Engineer: The target is a polymerase beta nucleotidyltransferase domain-containing protein from unclassified Spirochaetota, and the binder is a nanobody.

Target sequence: MRNKQFIKDIKHELEEEFGDLIYRVTLFGSRVARSAHNDSDYDVLIVLRKIIGWRAKDKIFDAIALLNIKYDCIIDAHIVAEPELLMLKGKQPYIQAALKTGVTA

Starting design: QVQLQESGGGLVQPGGSLRLSCAASGSISIFDALGWYRQPPGKQREWVATITSSGRTKYADSVKGRFAISRDNAKNTVYLQMNDLKPEDTAVYYCNAYAKRATSWGQGTQVTVSS

Predicted structure:
């Protein structure tokens, strides 16, 4: 399966549940850095348009659990809000690398 | 390690109904999501339905309106109610469960829809 199509499908599923809260969804890590093999986790950065509380984050992780079953995969989701990209949280090396070199939908 | 075992499959005529059960060897409350897959003869496994820990359900388009997934935490069991069965529903049905970044699968139960 192509990484671009997979990440487009994941974004679409999240947008159906959360609408325009979902800004971008980026696949990164081992699936992007070299040819993927079937047993690798999917490292996914989810960028939200705004900062949300823990109850709203729980709903996103509930949706990720559904997608893990639906797509028979393991999604390792990382959530950041767009305003946080300029803060210490967004400056973490793995987030910056994902934004530069990941496959974005 | 929680084990899953399906039951309730069998032979049924078109238009008929079956209820599949998936019994867990431990508490199903530890799972973030539970679901059903099926593998038709000569085809790849395909997703059928999912229920999350919050009770949210989703279905494949081919079964919407005919199938219903549910769970009973007290009985550590997940169900798939299948109504208005069609020959194309013939498959081995598997339950699965996701928790702690891992997926567990049952052994499967055969459903055959034939006149």
């Amino acid at each position: 399966m192509r990484n671009k199509q997979f990440i487009k499908d994941i974004k679409h599923e999240l947008e159906e549940e959360f609408g325009d809260l979902i800004y971008r969804v980026t696949l990164f890590g081992s699936r992007v850095a070299r040819s993927a093999h079937n047993d690798s986790d999917y490292d996914v950065l989810i960028v939200l348009r705004k900062i949300i509380g823990w109850r709203a984050k729980d709903k996103i992780f509930d949706a990720i659990a559904l997608l893990n079953i639906k797509y028979d995969c393991i999604i390792d989701a990382h959530i950041v809000a767009e305003p946080e990209l300029l803060m210490l949280k967004g400056k973490q090396p793995y987030i910056q690398a994902a934004l530069k070199t990941g496959v974005t939908a | 390690q929680v084990q899953l075992q399906e039951s309730g499959g069998g032979l049924v005529q078109p238009g008929g109904s079956l209820r599949l059960s998936c019994a867990a060897s431990g508490s199903i409350s530890i799972f973030d999501a539970l679901g059903w897959y099926r593998q038709p003869p000569g085809k790849q496994r395909e997703w059928v339905a999912t229920i999350t820990s919050s009770g949210r359900t989703k279905y494949a388009d081919s079964v919407k309106g005919r199938f219903a997934i549910s769970r009973d935490n007290a009985k550590n069991t997940v169900y798939l109610q299948m109504n208005d069965l069609k020959p194309e529903d013939t498959a081995v049905y598997y339950c699965n469960a996701y928790a702690k970044r891992a997926t567990s699968w049952g052994q499967g139960t055969q459903v055959t829809v034939s006149s």

How does it sit?

Analyst: The structures and binding outcomes here are all computed, not measured. Numbering runs sequentially along each chain. The binder lies against a target helix, with CDR2 near target Asp62 and Leu66, and framework Tyr37 and Trp47 against target Ile69. From CDR3, Tyr98 meets target Asn68, while Arg101 forms salt bridges with target Asp41 and Asp76.

Engineer: In the first round, does Ser53Leu in CDR2 improve predicted binding?

Analyst: No, it stays about the same. Serine and leucine both only graze target Asp62, so the extra hydrophobic bulk seems to find little use. The starting design remains the incumbent.

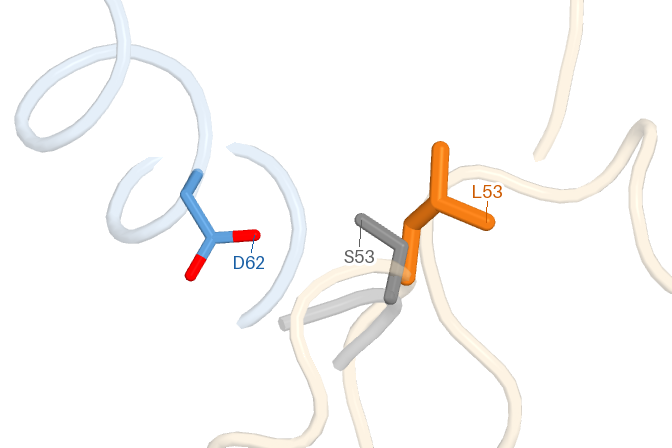
Ser53Leu near target Asp62, with the old side chain gray, the new one orange and target residues blue. Throughout, dashed lines are the polar contacts of just the one model drawn; the text goes by what most predictions agree on, which may be fewer bonds.

Engineer: Is the variant with Ala33Ile, Ser54His, Asn96Phe and Arg101Asn, spanning all three CDRs, predicted to bind more strongly?

Analyst: No, far more weakly. In the incumbent, Ala33 rests on target Ala65, Asn96 on target Ile69, and Ser54 and Arg101 engage target aspartates. Larger side chains might crowd the helix, but without a reliable pose no single change can be blamed.

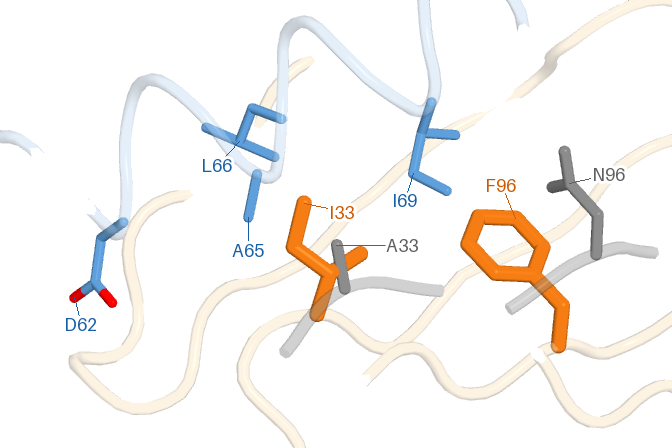
Ala33Ile and Asn96Phe with target Asp62, Ala65, Leu66 and Ile69.

Engineer: Do Thr52Ser in CDR2 and Ala99Glu in CDR3 sacrifice predicted strength?

Analyst: No, it is roughly preserved. Like threonine, Ser52 hydrogen-bonds to target Asp62 and lies against target Leu66, though it no longer packs against the aspartate. Neither residue at binder position 99 makes lasting contact. The incumbent stays.

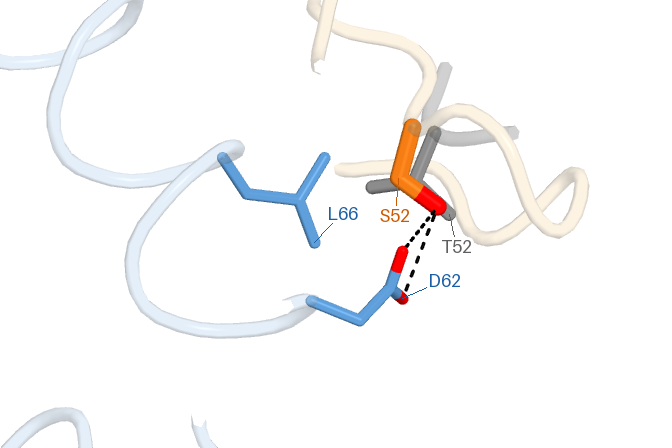
Thr52Ser beside target Asp62 and Leu66.

Engineer: Does Ser53Asn loosen the modelled hold?

Analyst: No, the hold is essentially unaffected. Asparagine also just brushes target Asp62, and binder Arg56 loses its salt bridge to that residue at no evident cost. The change is not kept.

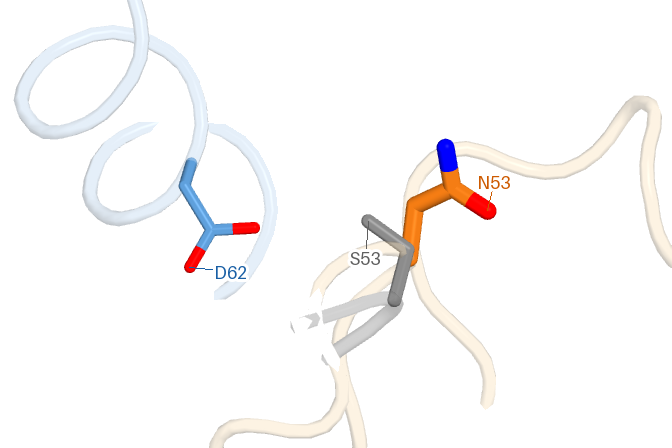
Ser53Asn near target Asp62.

Engineer: After Gly35Ser in CDR1 and Ser54Arg in CDR2, does predicted binding go down?

Analyst: Yes, sharply, and no dependable pose emerges. Gly35 sits at the edge of target Ile69, and Ser54 hydrogen-bonds to target Asp62. Arginine could suit an acid in principle, but either replacement may need more room than there is.

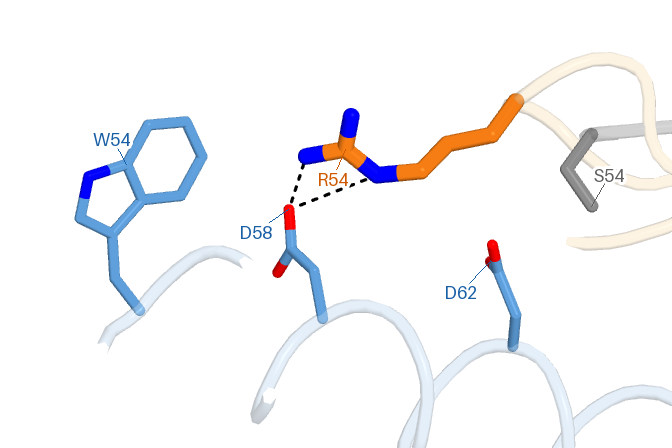
Ser54Arg with target Trp54, Asp58 and Asp62.

Engineer: Does Ala97Glu in CDR3 reduce predicted binding?

Analyst: Yes, greatly. Alanine only skims target Ile69, and the variant cannot be placed with confidence. A larger, charged side chain may disturb the base of the binder's loop near this hydrophobic patch.

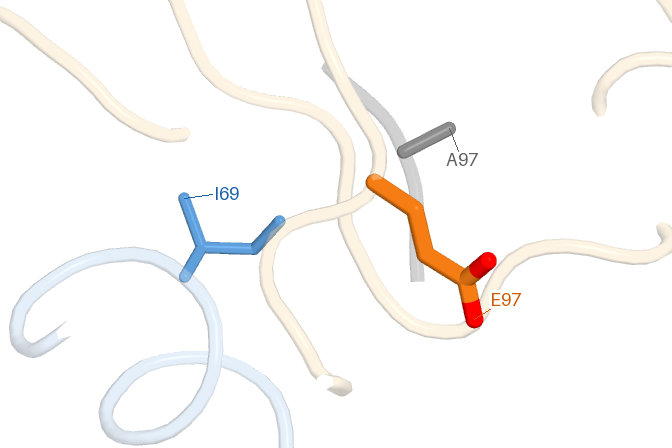
Ala97Glu near target Ile69, with the variant laid onto the earlier design's pose.

Engineer: Does Tyr98Thr, also in CDR3, make the modelled binding better?

Analyst: No, much worse, with no trustworthy pose. Tyrosine hydrogen-bonds to target Asn68 and packs against it and target Ile69 and Ile74. Short, beta-branched threonine probably cannot cover that surface.

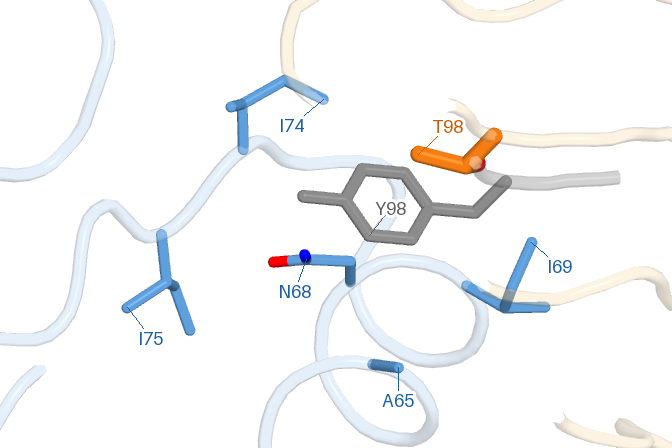
Tyr98Thr with target Ala65, Asn68, Ile69, Ile74 and Ile75.

Engineer: Is Thr52Ser alone predicted to bind more strongly?

Analyst: Yes, and it becomes the incumbent. Serine retains the hydrogen bond to target Asp62 and the contact with target Leu66, while binder Arg56 gains a hydrogen bond to the backbone of target Lys59. Losing the methyl may let CDR2 settle closer. The contacts don't explain why the pairing with Ala99Glu shows no gain.

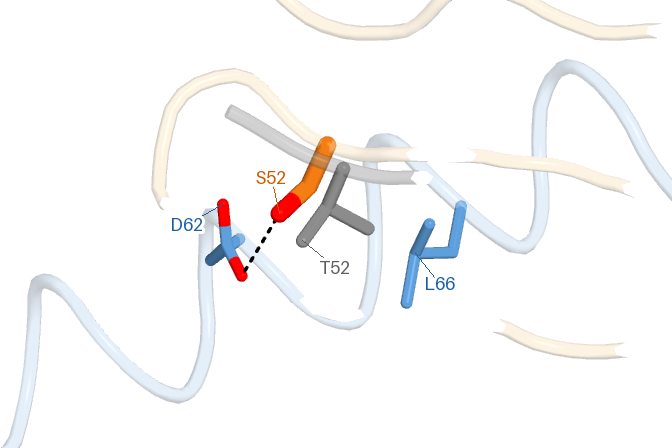
Thr52Ser on its own, beside target Asp62 and Leu66.

Engineer: Does Ser54Asn sacrifice computed strength?

Analyst: No, it is about preserved. Asparagine keeps the hydrogen bond to target Asp62 and adds packing there. Perhaps offsetting that, binder Tyr37 loses its bond to the backbone of target Asp72, and binder Trp47 its packing against target Ile69. Ser54 stays.

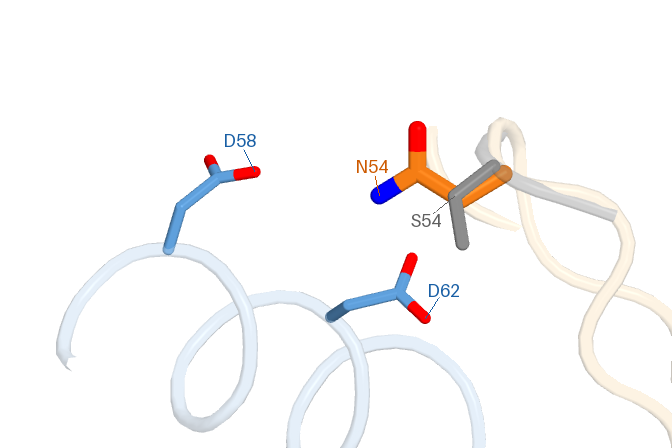
Ser54Asn with target Asp58 and Asp62.

Engineer: Do Lys58Leu in CDR2 and Tyr98Leu weaken the predicted hold?

Analyst: No, it becomes firmer, and both join the incumbent. Leu58 gives up lysine's salt bridge with target Glu13 but still lies against target Leu66. Leu98 packs against target Asn68 and Ile69, without tyrosine's hydrogen bond or its contact with target Ile74. Leucine may supply nonpolar reach that threonine lacks, though neither change can take the credit alone.

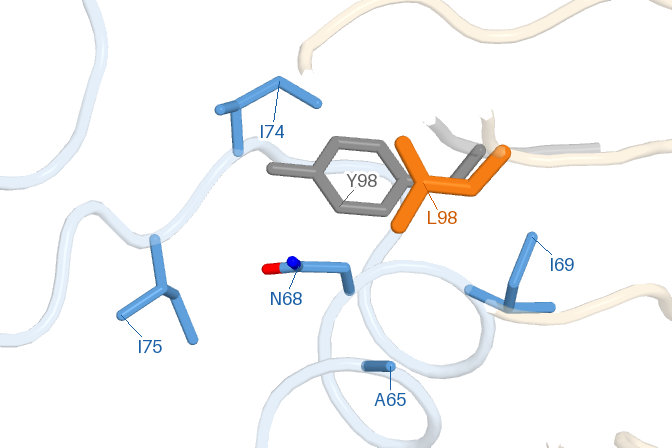
Tyr98Leu with target Ala65, Asn68, Ile69, Ile74 and Ile75.

Engineer: With Arg56Pro in CDR2 and Arg101Asn, does modelled binding go down?

Analyst: Yes, it drops. By now Arg56 forms salt bridges with target Glu17 and Asp62 and rests on target Leu66, which proline merely grazes. Asn101 loses the bridges to target Asp41 and Asp76 and hardly reaches target Ile74. Giving up polar contacts at both ends together may be the cost.

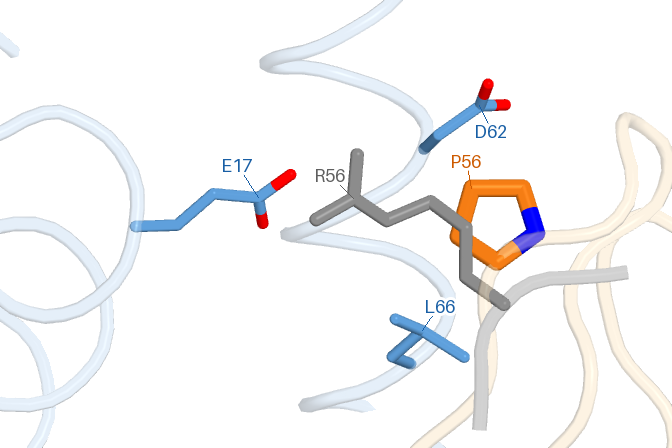
Arg56Pro with target Glu17, Asp62 and Leu66.

Engineer: Do Asp32Leu in CDR1, Thr50Val and Ile51Tyr in CDR2, and Ala97Trp reduce predicted binding?

Analyst: Yes, severely, leaving no credible pose. In the incumbent, Thr50 packs against target Leu66 and Ile69, while the others have only glancing contact with the helix. Tryptophan, like glutamate, may be too big for binder position 97, but the effects cannot be separated.

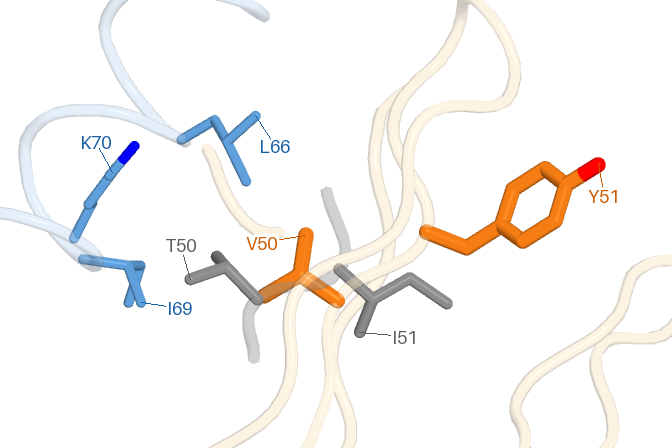
Thr50Val and Ile51Tyr with target Leu66, Ile69 and Lys70.

Engineer: Do Ile30Arg in CDR1, Arg56Ser, and Ala99Glu and Ala102Val in CDR3 make predicted binding better?

Analyst: Yes, it goes up, and all are carried forward. Ser56 trades arginine's salt bridges and packing for a hydrogen bond to target Asp62, which proline cannot offer. Binder positions 30 and 99 stay clear of the target, Val102 loses alanine's faint touch on target Ile74, and binder Arg101 stops packing against target Ile74 and Asp76. These contacts don't account for the gain.

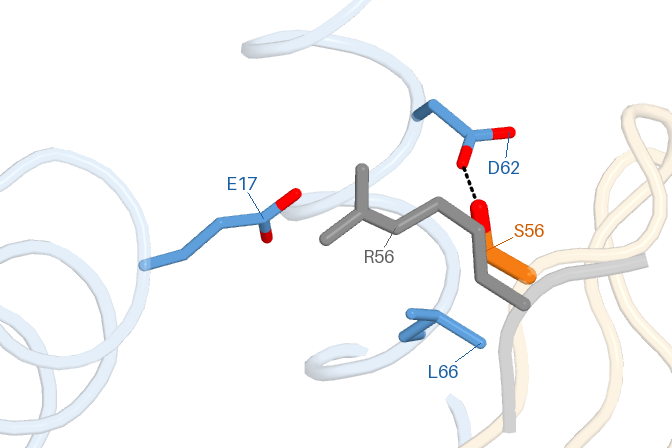
Arg56Ser with target Glu17, Asp62 and Leu66.

Engineer: Is the variant with Leu34Pro in CDR1, Ser53Thr, Ser56His and Arg101Lys predicted to bind more strongly?

Analyst: No, much more weakly. His56 loses the hydrogen bond to target Asp62, which Thr53 still only brushes. Lys101 keeps the bridge to target Asp41 and, along with binder Leu98, gains packing against target Ile74. Pro34 loses leucine's light contact with target Ile69, and binder Tyr37 and Leu98 stop packing there. Proline may distort the strand supporting that face, though it isn't tested alone.

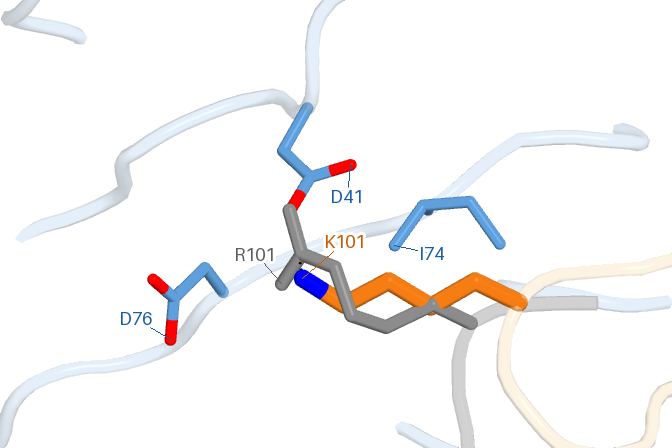
Arg101Lys with target Asp41, Ile74 and Asp76.

Engineer: Does Asp32Trp sacrifice predicted strength?

Analyst: Yes, it does, so Asp32 stays. Both side chains scarcely meet target Ala65, so the large ring adds no real packing. The contacts leave the loss unexplained.

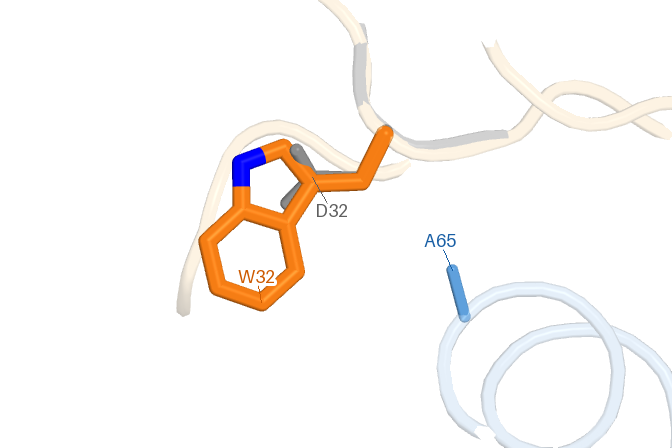
Asp32Trp near target Ala65.

Engineer: Does Arg101Tyr reduce the modelled hold?

Analyst: No, it is much the same. Tyrosine exchanges the salt bridge with target Asp41 for packing against target Ile74 and Asp76, apparently an even trade. Arg101 stays.

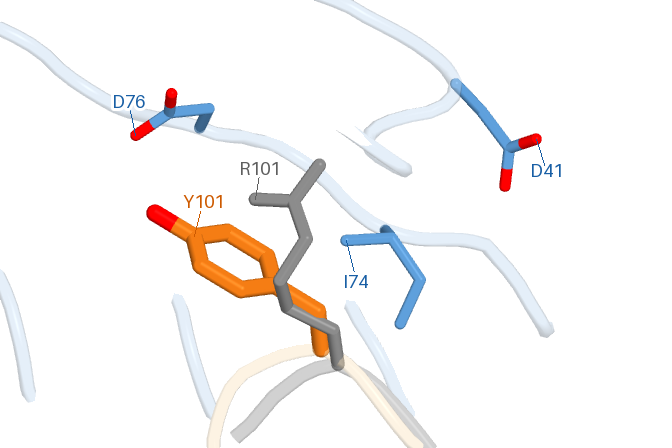
Arg101Tyr with target Asp41, Ile74 and Asp76.

Engineer: Which design comes out best overall?

Analyst: The incumbent carrying Ile30Arg, Thr52Ser, Arg56Ser, Lys58Leu, Tyr98Leu, Ala99Glu and Ala102Val. It is predicted to bind far better than the start, with moderate confidence in the interface.

Final design: QVQLQESGGGLVQPGGSLRLSCAASGSISRFDALGWYRQPPGKQREWVATISSSGSTLYADSVKGRFAISRDNAKNTVYLQMNDLKPEDTAVYYCNALEKRVTSWGQGTQVTVSS

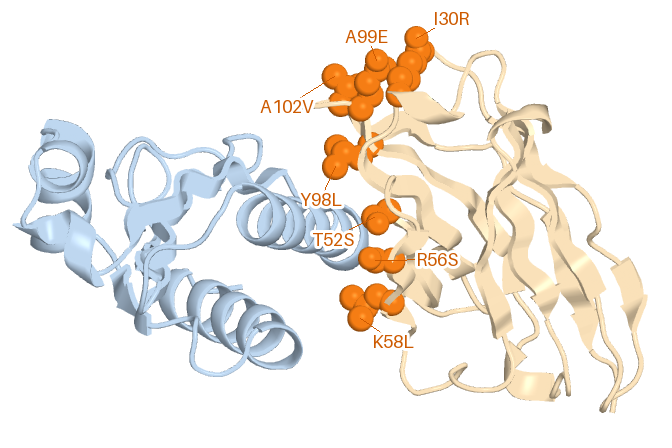
The whole final complex, with the target pale blue, the binder pale orange and side chains that differ from the start as orange spheres.

Engineer: What does this target want from a binder?

Analyst: The predictions favor close coverage of its helix. Binder Tyr37, Trp47, Thr50, Asn96 and Leu98 surround target Ile69, with Tyr37 also hydrogen-bonding to the target backbone and Ala33 resting on target Ala65. Binder position 98 seems to need a sizeable nonpolar surface, as leucine or tyrosine provides.

Around target Asp62, they favor small hydrogen-bond donors: serines at binder positions 52, 54 and 56, with asparagine tolerated at 54. Binder position 101 accepts arginine for charge or tyrosine for packing, and 53 matters little among the single changes tried.

They disfavor Tyr98Thr, Ala97Glu and Asp32Trp. Prolines at binder positions 34 and 56, and extra bulk at 33, 35, 51 and 96, also warrant caution, though these appear only alongside other changes.